# Substitutions in a nanobody against a UPF0058 family protein

Target, a UPF0058 family protein from Natrialbaceae (possibly one domain of it): MRKQELIHLHALAVELRKDVTEHETVPPDAFEEYDRYGIAPTSIHYNKPRHKESLLLLLDGICRTVGRPPTQDLPDGMR

Starting binder, a nanobody (VHH) of 125 residues: QVQLQESGGGTVQPGGSLKLSCSAAPEVTSRSNIMGWFRQAPGQEREFVAGIRLRIGFTYYADSVKGRFTISRDNAMNAVYLQMNSVKAEDTAVYYCAAGRVPPPDSDNSEILYWGQGTQVTVSS

Backbone model:
């Protein structure tokens, strides 16, 4: 996956977080690791591995909020 | 009370393999988001070897061990392992298990909360 595509997925995941957190009860620390890591989709100066790690932390928080197991692999379309 | 316990150290020939284990008390894994290994050779500063994020399994390696060492964790146990392959004389050190929180990328503010007591690895002919 190219860095630009990964950044677009990261931006979509941020929007998904907003929607999920408006409609679900959020576990208190679900997004703590993502927020502490501090890489947003707009942080374009960070390399692809950093954005991938940030995206995985964000998806983990989303999965914890909707009651799904943490995803260690991205969905097929995100690989 | 033992919070981190290393095992598996010993003597190994150059080019050989050795597997280190570190078991963690539940308190350690509840307060930490990363576990890993540091090493210290005589007269040297303690250096990072490998780390693994506990929830997402993302791994990190020092350049000096990349491709030769593999960090892993047991999903059922509070344990991490360091598989050391193709070992060299310069890998001789005391290996310390450590647990803590991952710093932000541009911060060198490592938050190591727990250290093990260390296990000796000696690479000799």
């Amino acid at each position: 996956m190219r860095k630009q595509e990964l950044i677009h997925l990261h931006a979509l995941a941020v929007e998904l977080r907003k929607d999920v957190t408006e409609h679900e009860t959020v576990p208190p620390d679900a997004f703590e690791e993502y927020d502490r890591y501090g890489i947003a989709p707009t942080s374009i100066h960070y390399n692809k591995p950093r954005h991938k790690e940030s995206l995985l932390l964000l998806l983990d928080g989303i999965c914890r909020t909707v009651g799904r197991p943490p995803t260690q692999d991205l969905p097929d379309g995100m690989r | 009370q033992v919070q981190l316990q290393e095992s598996g150290g010993g003597t190994v020939q150059p080019g050989g393999s050795l597997k280190l284990s570190c078991s963690a008390a539940p308190e350690v894994t509840s307060r930490s988001n990363i576990m890993g290994w540091f090493r210290q050779a005589p007269g040297q500063e303690r250096e990072f070897v490998a780390g693994i994020r506990l929830r997402i399994g993302f791994t990190y390696y020092a350049d000096s061990v990349k491709g030769r060492f593999t960090i892993s964790r047991d999903n059922a146990m509070n344990a991490v392992y360091l598989q050391m392959n193709s070992v060299k004389a310069e890998d001789t050190a005391v290996y310390y298990c450590a647990a803590g929180r991952v710093p932000p990328p541009d911060s060198d503010n490592s938050e190591i909360l727990y250290w093990g007591q260390g296990t000796q690895v000696t690479v000799s002919s």

Everything described here, structures and outcomes alike, was computed; nothing was measured in an assay, and whether any of these designs really binds is unknown.

The site on the target was mostly helical. Its helices contributed Glu32, Glu33, Arg36, Tyr37, Arg50, Glu53, Leu56, Leu57, Asp60 and Arg64, and a loop added Asp29. The surface was therefore strongly charged, with acidic residues outnumbering basic ones and a small greasy patch at the two leucines. The binder faced it with the three variable loops of a nanobody, CDR1, CDR2 and CDR3. Residues in both chains are numbered sequentially along the sequences shown.

The starting binder had no pose the model could place with confidence, so its contacts could not be read. Each mutant below was compared with the best design up to that point, called the baseline.

## I56F + Y60W

With I56F + Y60W, the predicted affinity of the binder for the target fell. Both substitutions lay in CDR2, where Phe56 replaced an aliphatic side chain with an aromatic one and Trp60 replaced the phenol of tyrosine with a larger indole. Neither the baseline nor the mutant had a dependable pose, so there were no contacts to explain the loss, and the two changes could not be separated. The starting design remained the baseline.

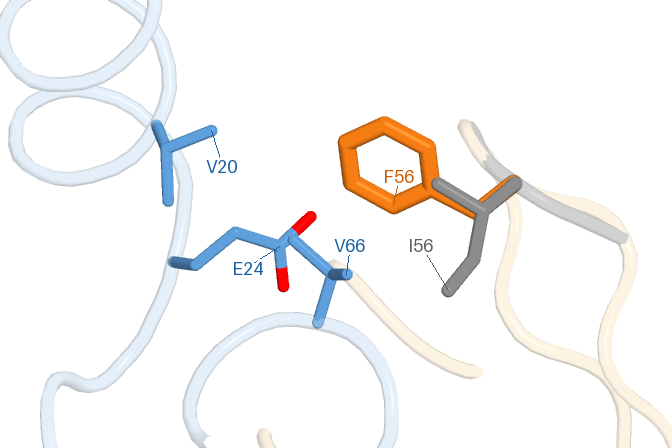
I56F + Y60W in close-up, with the old side chains in gray, the new ones in orange and the target's Val20, Glu24 and Val66 in blue. Each close-up shows one of several predicted models, with close polar atoms joined by dashes; the discussion ignores those that don't recur across predictions.

## V102Y

The predicted outcome of V102Y for engagement of the target was a loss. Position 102 sits in CDR3, and the substitution exchanged a small aliphatic side chain for a large aromatic one with a hydroxyl. Again the model gave no trustworthy placement before or after, so the contacts left the result unexplained. Valine stayed at 102 in the baseline.

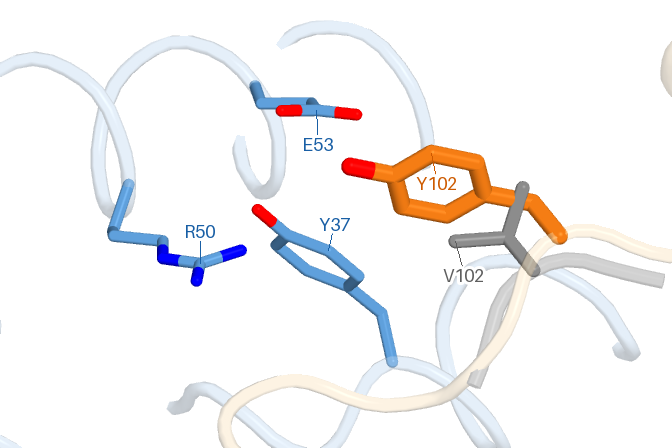
V102Y in close-up, with the target's Tyr37, Arg50 and Glu53.

## F58T + V102D

For binding to the target, F58T + V102D was predicted to be beneficial. The first substitution, in CDR2, replaced a bulky aromatic with a small polar residue; the second, in CDR3, put a negative charge where valine had been. The contacts now became readable: the binder's Thr58 lay against the target's Glu53, and its Asp102 formed a salt bridge with the target's Arg36. Pairing opposite charges probably helped, but the substitutions came together and neither can take the credit alone. Both were carried forward into the new baseline.

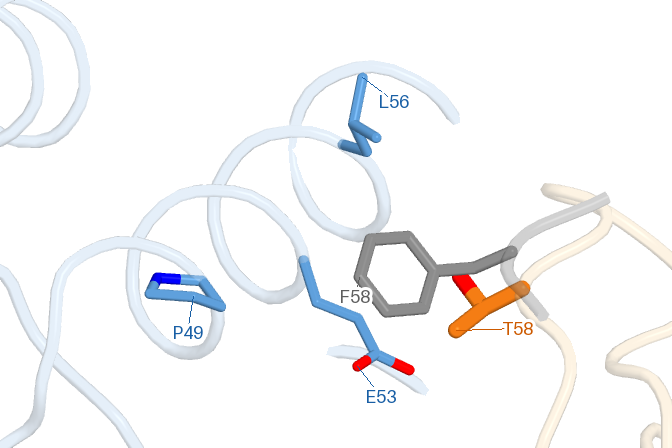
F58T in close-up, with the target's Pro49, Glu53 and Leu56.

## R55K

In terms of binding the target, R55K presumably made the binder inferior to the baseline. In CDR2, the baseline's Arg55 had formed a salt bridge with the target's Asp60 and rested against both Asp60 and Arg64, even though Arg64 carries the same charge as Arg55. The lysine mutant had no reliable pose. Lysine keeps the positive charge, so charge alone was apparently not enough here; the larger, flatter head group of arginine may matter too. Arg55 was kept.

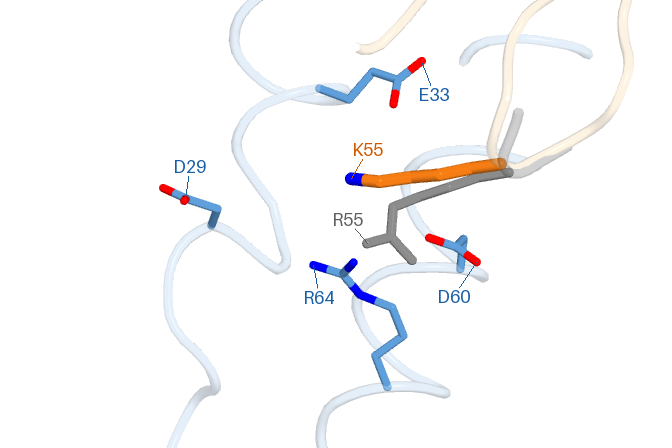
R55K in close-up, with the target's Asp29, Glu33, Asp60 and Arg64.

## Y60F

Predicted affinity after Y60F stood below that of the baseline. This was a minimal substitution in CDR2, removing only the hydroxyl of tyrosine. In the baseline, Tyr60 had hydrogen-bonded to the target's Glu53, and phenylalanine cannot do so through its side chain. Losing that polar partner for an acidic residue is the likely reason, although the mutant had no clear pose in which to check it. Tyr60 stayed.

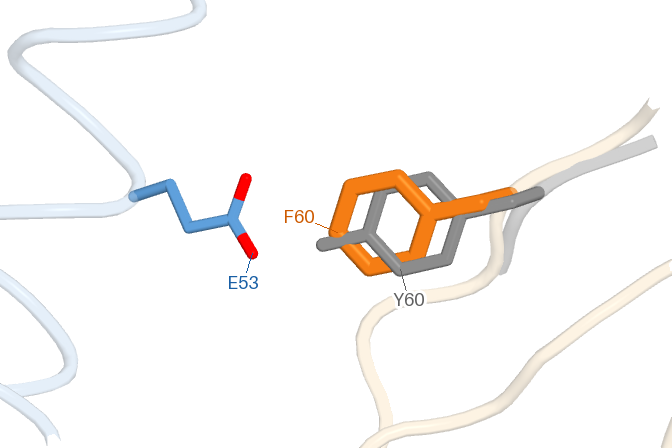
Y60F in close-up, with the target's Glu53.

## R55Q + T58Y

With R55Q + T58Y, the predicted affinity of the binder for the target fell sharply. Both positions are in CDR2. Arg55 had held its salt bridge with the target's Asp60, and Thr58 had sat against Glu53; the mutant showed no confident arrangement for either replacement. Glutamine is polar but uncharged, so it could not have restored the ionic pair, which probably contributed. How much the bulkier Tyr58 added cannot be told from this pair. The baseline kept Arg55 and Thr58.

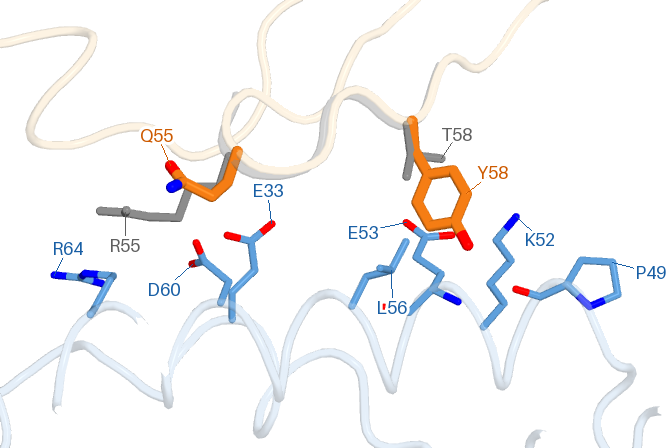
R55Q + T58Y in close-up, with the target's Glu33, Pro49, Lys52, Glu53, Leu56, Asp60 and Arg64.

## R101K

The predicted outcome of R101K for engagement of the target was an improvement. In CDR3, the baseline's Arg101 had formed a salt bridge with the target's Glu32 while lying close to Arg36, a residue of like charge. Lys101 preserved the salt bridge and now rested against Arg36. Since both side chains are positive and the ionic pair survived, the contacts account for tolerance better than for gain; the slimmer lysine may simply have fitted more easily beside Arg36. Lys101 entered the baseline.

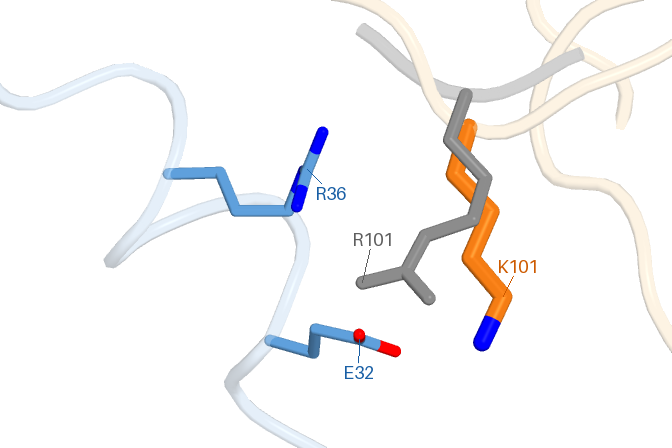
R101K in close-up, with the target's Glu32 and Arg36.

## N33Q

For binding to the target, N33Q was predicted to be about neutral. Position 33 is in CDR1, and the substitution lengthened the side chain slightly while keeping its amide. Asn33 had lain against the target's Glu33, and Gln33 did the same, although the pose as a whole shifted. Similar chemistry making a similar contact fits the absence of a clear change. The mutant was not adopted, and Asn33 remained.

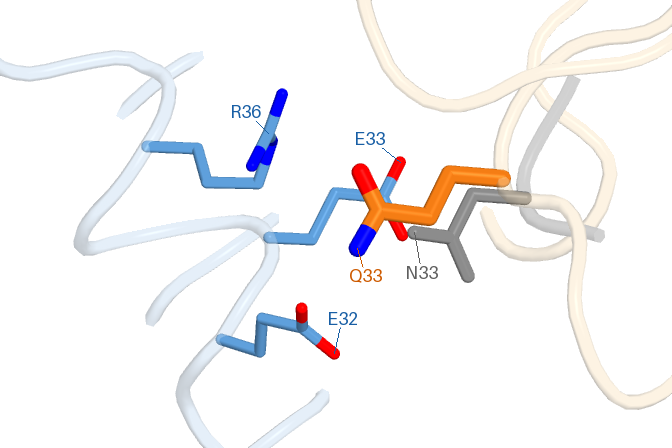
N33Q in close-up, with the target's Glu32, Glu33 and Arg36.

## Y60D

In terms of binding the target, Y60D presumably made the binder far inferior to the baseline. Tyr60 in CDR2 had both hydrogen-bonded to and packed against the target's Glu53. Aspartate removed the aromatic ring and placed a negative charge near that glutamate, so repulsion between like charges is a plausible cause. The mutant had no confident pose to show where Asp60 of the binder would have gone. Tyr60 was retained.

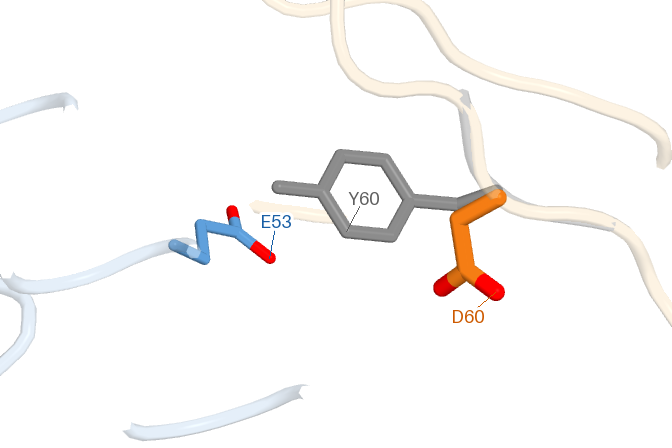
Y60D in close-up, with the target's Glu53.

## R55N

Predicted affinity after R55N stood far below that of the baseline. Asparagine is shorter than the arginine it replaced in CDR2 and carries no charge. The salt bridge between the binder's Arg55 and the target's Asp60 could not be formed by such a side chain, nor could asparagine easily match arginine's reach to Asp60 and Arg64. That loss of charge and length probably explains the drop, though no dependable pose was available for the mutant. Arg55 stayed in the baseline.

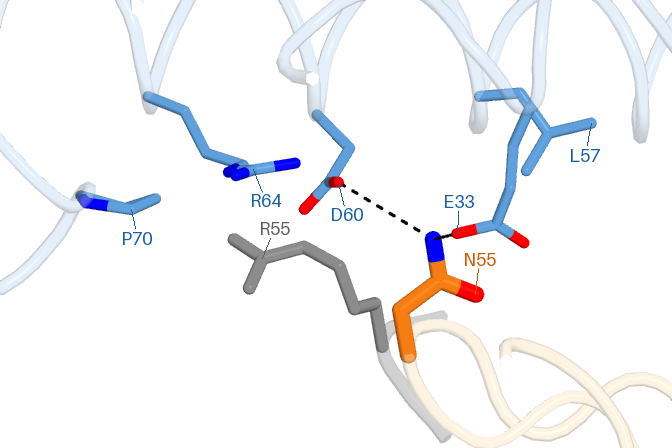
R55N in close-up, with the target's Glu33, Leu57, Asp60, Arg64 and Pro70.

## N33Y

With N33Y, the predicted affinity of the binder for the target rose. This CDR1 substitution swapped a small amide for a large aromatic with a hydroxyl. Asn33 had touched only the target's Glu33, whereas Tyr33 packed on both Glu32 and Glu33 and hydrogen-bonded to Glu32. The greater size of tyrosine, together with its polar hydroxyl, likely allowed it to engage both acidic neighbours. Tyr33 was carried forward.

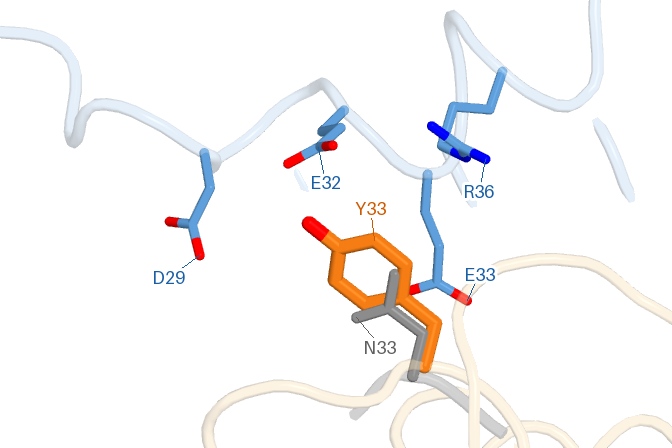
N33Y in close-up, with the target's Asp29, Glu32, Glu33 and Arg36.

## R53Y

The predicted outcome of R53Y for engagement of the target was a large loss. In CDR2, Arg53 had formed salt bridges with two target residues, Glu33 and Glu53, and also packed on Leu57. Tyrosine has no positive charge, so it could not replace either ionic contact, which is probably what cost the mutant so much. No confident pose emerged with Tyr53, and the baseline kept Arg53.

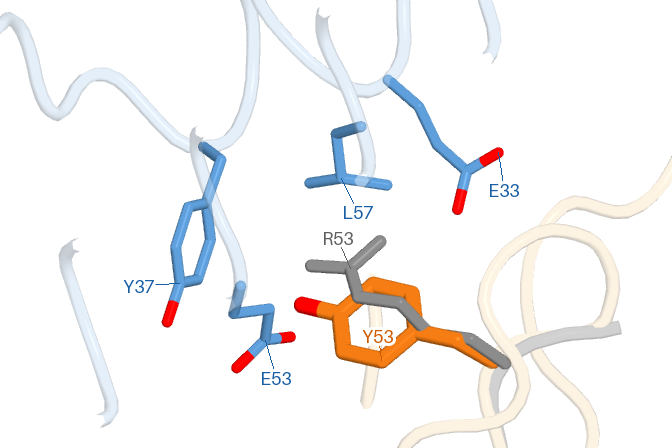
R53Y in close-up, with the target's Glu33, Tyr37, Glu53 and Leu57.

## S32T + D108G

For binding to the target, S32T + D108G was predicted to be beneficial. The first substitution added a methyl group in CDR1, and the second removed a negatively charged side chain from CDR3. Neither position made a lasting contact with the target before or after, so the interface does not explain the gain. An indirect effect, such as a change in loop behaviour, is possible but was not shown, and the pair cannot be split. Thr32 and Gly108 both joined the baseline.

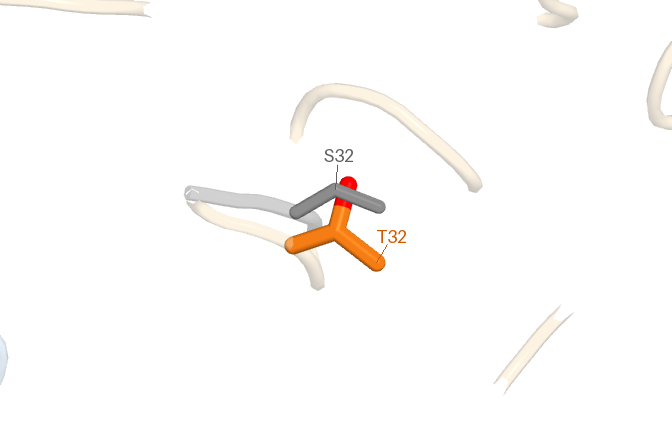
S32T in close-up, with no target residue close enough to be drawn.

## R53K

In terms of binding the target, R53K presumably made the binder far inferior to the baseline. The substitution kept the positive charge in CDR2 but changed the head group that carried it. Arg53 had bridged the target's Glu33 and Glu53 while packing on Leu57; with Lys53, the model reached no confident pose. Charge by itself was evidently insufficient, and arginine's broader head group may be better suited to serving two glutamates at once. Arg53 remained.

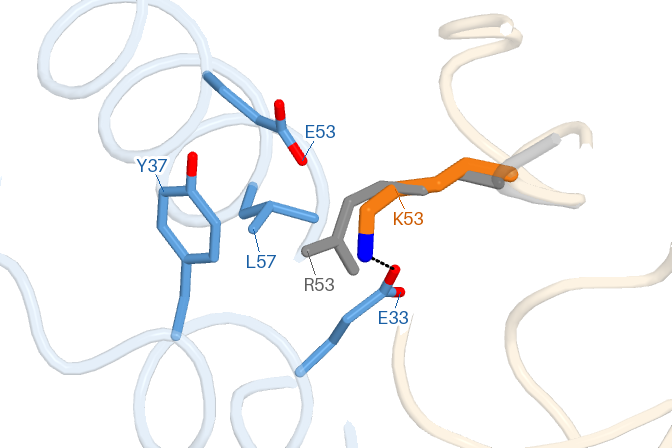
R53K in close-up, with the target's Glu33, Tyr37, Glu53 and Leu57.

## S110Y

Predicted affinity after S110Y stood about level with that of the baseline. Although this CDR3 substitution put a large aromatic in place of a small polar residue, neither Ser110 nor Tyr110 held a steady contact with the target. A position that stays away from the interface would be expected to have little direct influence, whatever its size. Ser110 was kept.

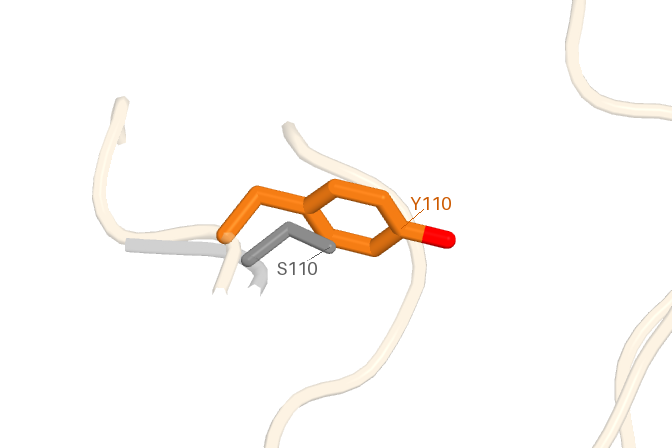
S110Y in close-up, with no target residue close enough to be drawn.

## D102Q

With D102Q, the predicted affinity of the binder for the target fell. Asp102 in CDR3 had formed a salt bridge with the target's Arg36. Gln102 made only marginal contact with Arg36 and Tyr37. Glutamine is polar but neutral, so the loss of the opposite charge facing Arg36 is the likely reason. The baseline retained Asp102.

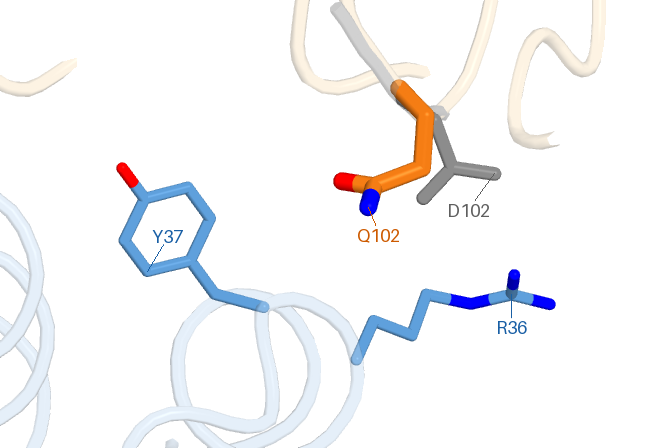
D102Q in close-up, with the target's Arg36 and Tyr37.

## Y60P

The predicted outcome of Y60P for engagement of the target was a loss. Proline in CDR2 has neither the aromatic ring nor the hydroxyl of Tyr60, and the contacts that Tyr60 had made with the target's Glu53 disappeared. The binder's Thr58 gained a hydrogen bond to the same glutamate, but this apparently did not make up for what was lost. Tyr60 stayed in place.

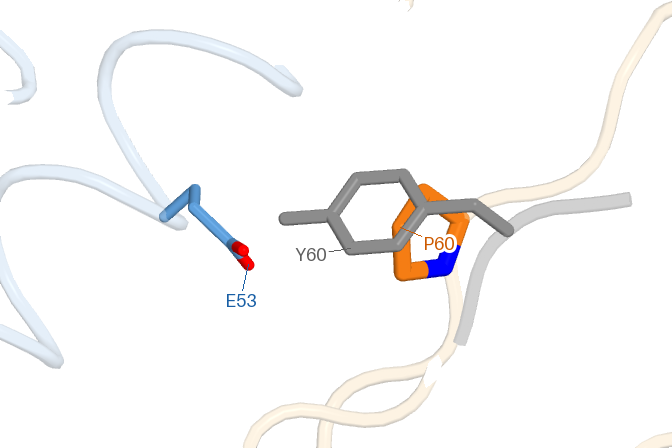
Y60P in close-up, with the target's Glu53.

## Y33N + K101E

For binding to the target, Y33N + K101E was predicted to be strongly detrimental. In CDR1, Asn33 gave up the larger Tyr33, which had packed on the target's Glu32 and Glu33 and hydrogen-bonded to Glu32. In CDR3, Glu101 reversed the charge of Lys101, which had paired with Glu32 and rested on Arg36. Placing a negative charge near Glu32 would be expected to repel, but the two effects were not isolated, and the mutant had no reliable pose. Tyr33 and Lys101 were both kept.

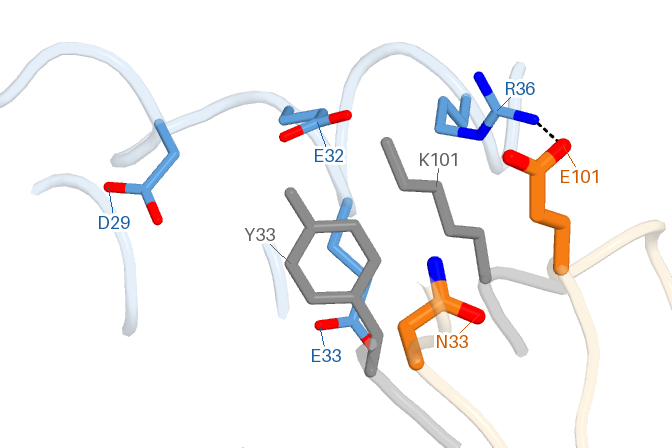
Y33N + K101E in close-up, with the target's Asp29, Glu32, Glu33 and Arg36.

## The best design and what this target wants

The best design was the baseline that emerged from S32T + D108G. Relative to the starting binder it carried S32T, N33Y, F58T, R101K, V102D and D108G. It was predicted to be far better than the start, with moderate confidence in its interface.

Final binder: QVQLQESGGGTVQPGGSLKLSCSAAPEVTSRTYIMGWFRQAPGQEREFVAGIRLRIGTTYYADSVKGRFTISRDNAMNAVYLQMNSVKAEDTAVYYCAAGKDPPPDSGNSEILYWGQGTQVTVSS

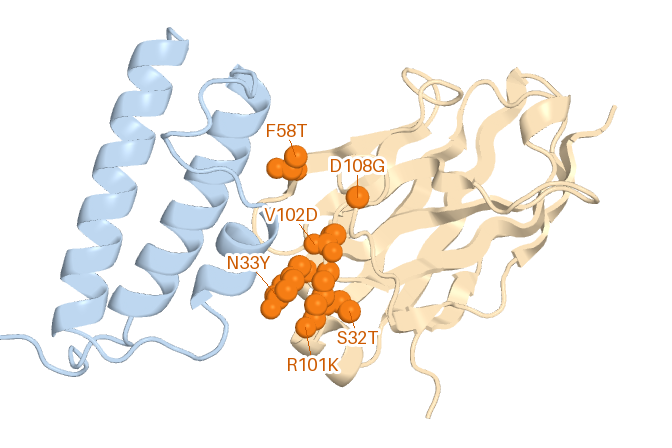
The whole final complex, with the target in pale blue, the binder in pale orange and the side chains that differ from the start as orange spheres.

The predictions favor a binder that answers this acidic surface with well-placed positive charge. Two CDR2 arginines carried much of the modelled interface: Arg53 with the target's Glu33 and Glu53, and Arg55 with Asp60. Lysine was predicted to be worse at both positions, so the preference was for arginine itself and not merely for a positive charge. Neutral replacements also fared badly, though R55Q was seen only alongside T58Y.

At 101, by contrast, lysine was favored over arginine for pairing with Glu32. Glutamate there is best avoided on grounds of charge, with the caution that it was tried only together with Y33N. At 102, the model favored an acid facing the target's Arg36: neutral glutamine was worse, although aspartate's original gain arrived jointly with F58T.

Tyrosine suited two positions that meet glutamates. At 33 it was preferred to asparagine, while glutamine offered nothing over asparagine. At 60, phenylalanine, aspartate and proline were all predicted to be worse, which suggests that both ring and hydroxyl are useful beside Glu53. Tryptophan at 60 also accompanied a loss, but only in combination with I56F.

Evidence elsewhere was thinner. Thr58 packed on Glu53, yet it was never tested alone. Ile56 packed on Leu56, Leu57 and Asp60 in the final model, which makes an aliphatic side chain reasonable there, but its only replacement came with Y60W. Thr32 and Gly108 accompanied a predicted gain without touching the target, and position 110 seemed indifferent to size. For a new binder to this site, the predictions favor keeping Arg53, Arg55, Tyr60 and Asp102, using Tyr33 and Lys101, and avoiding negative charge where the binder meets the target's glutamates.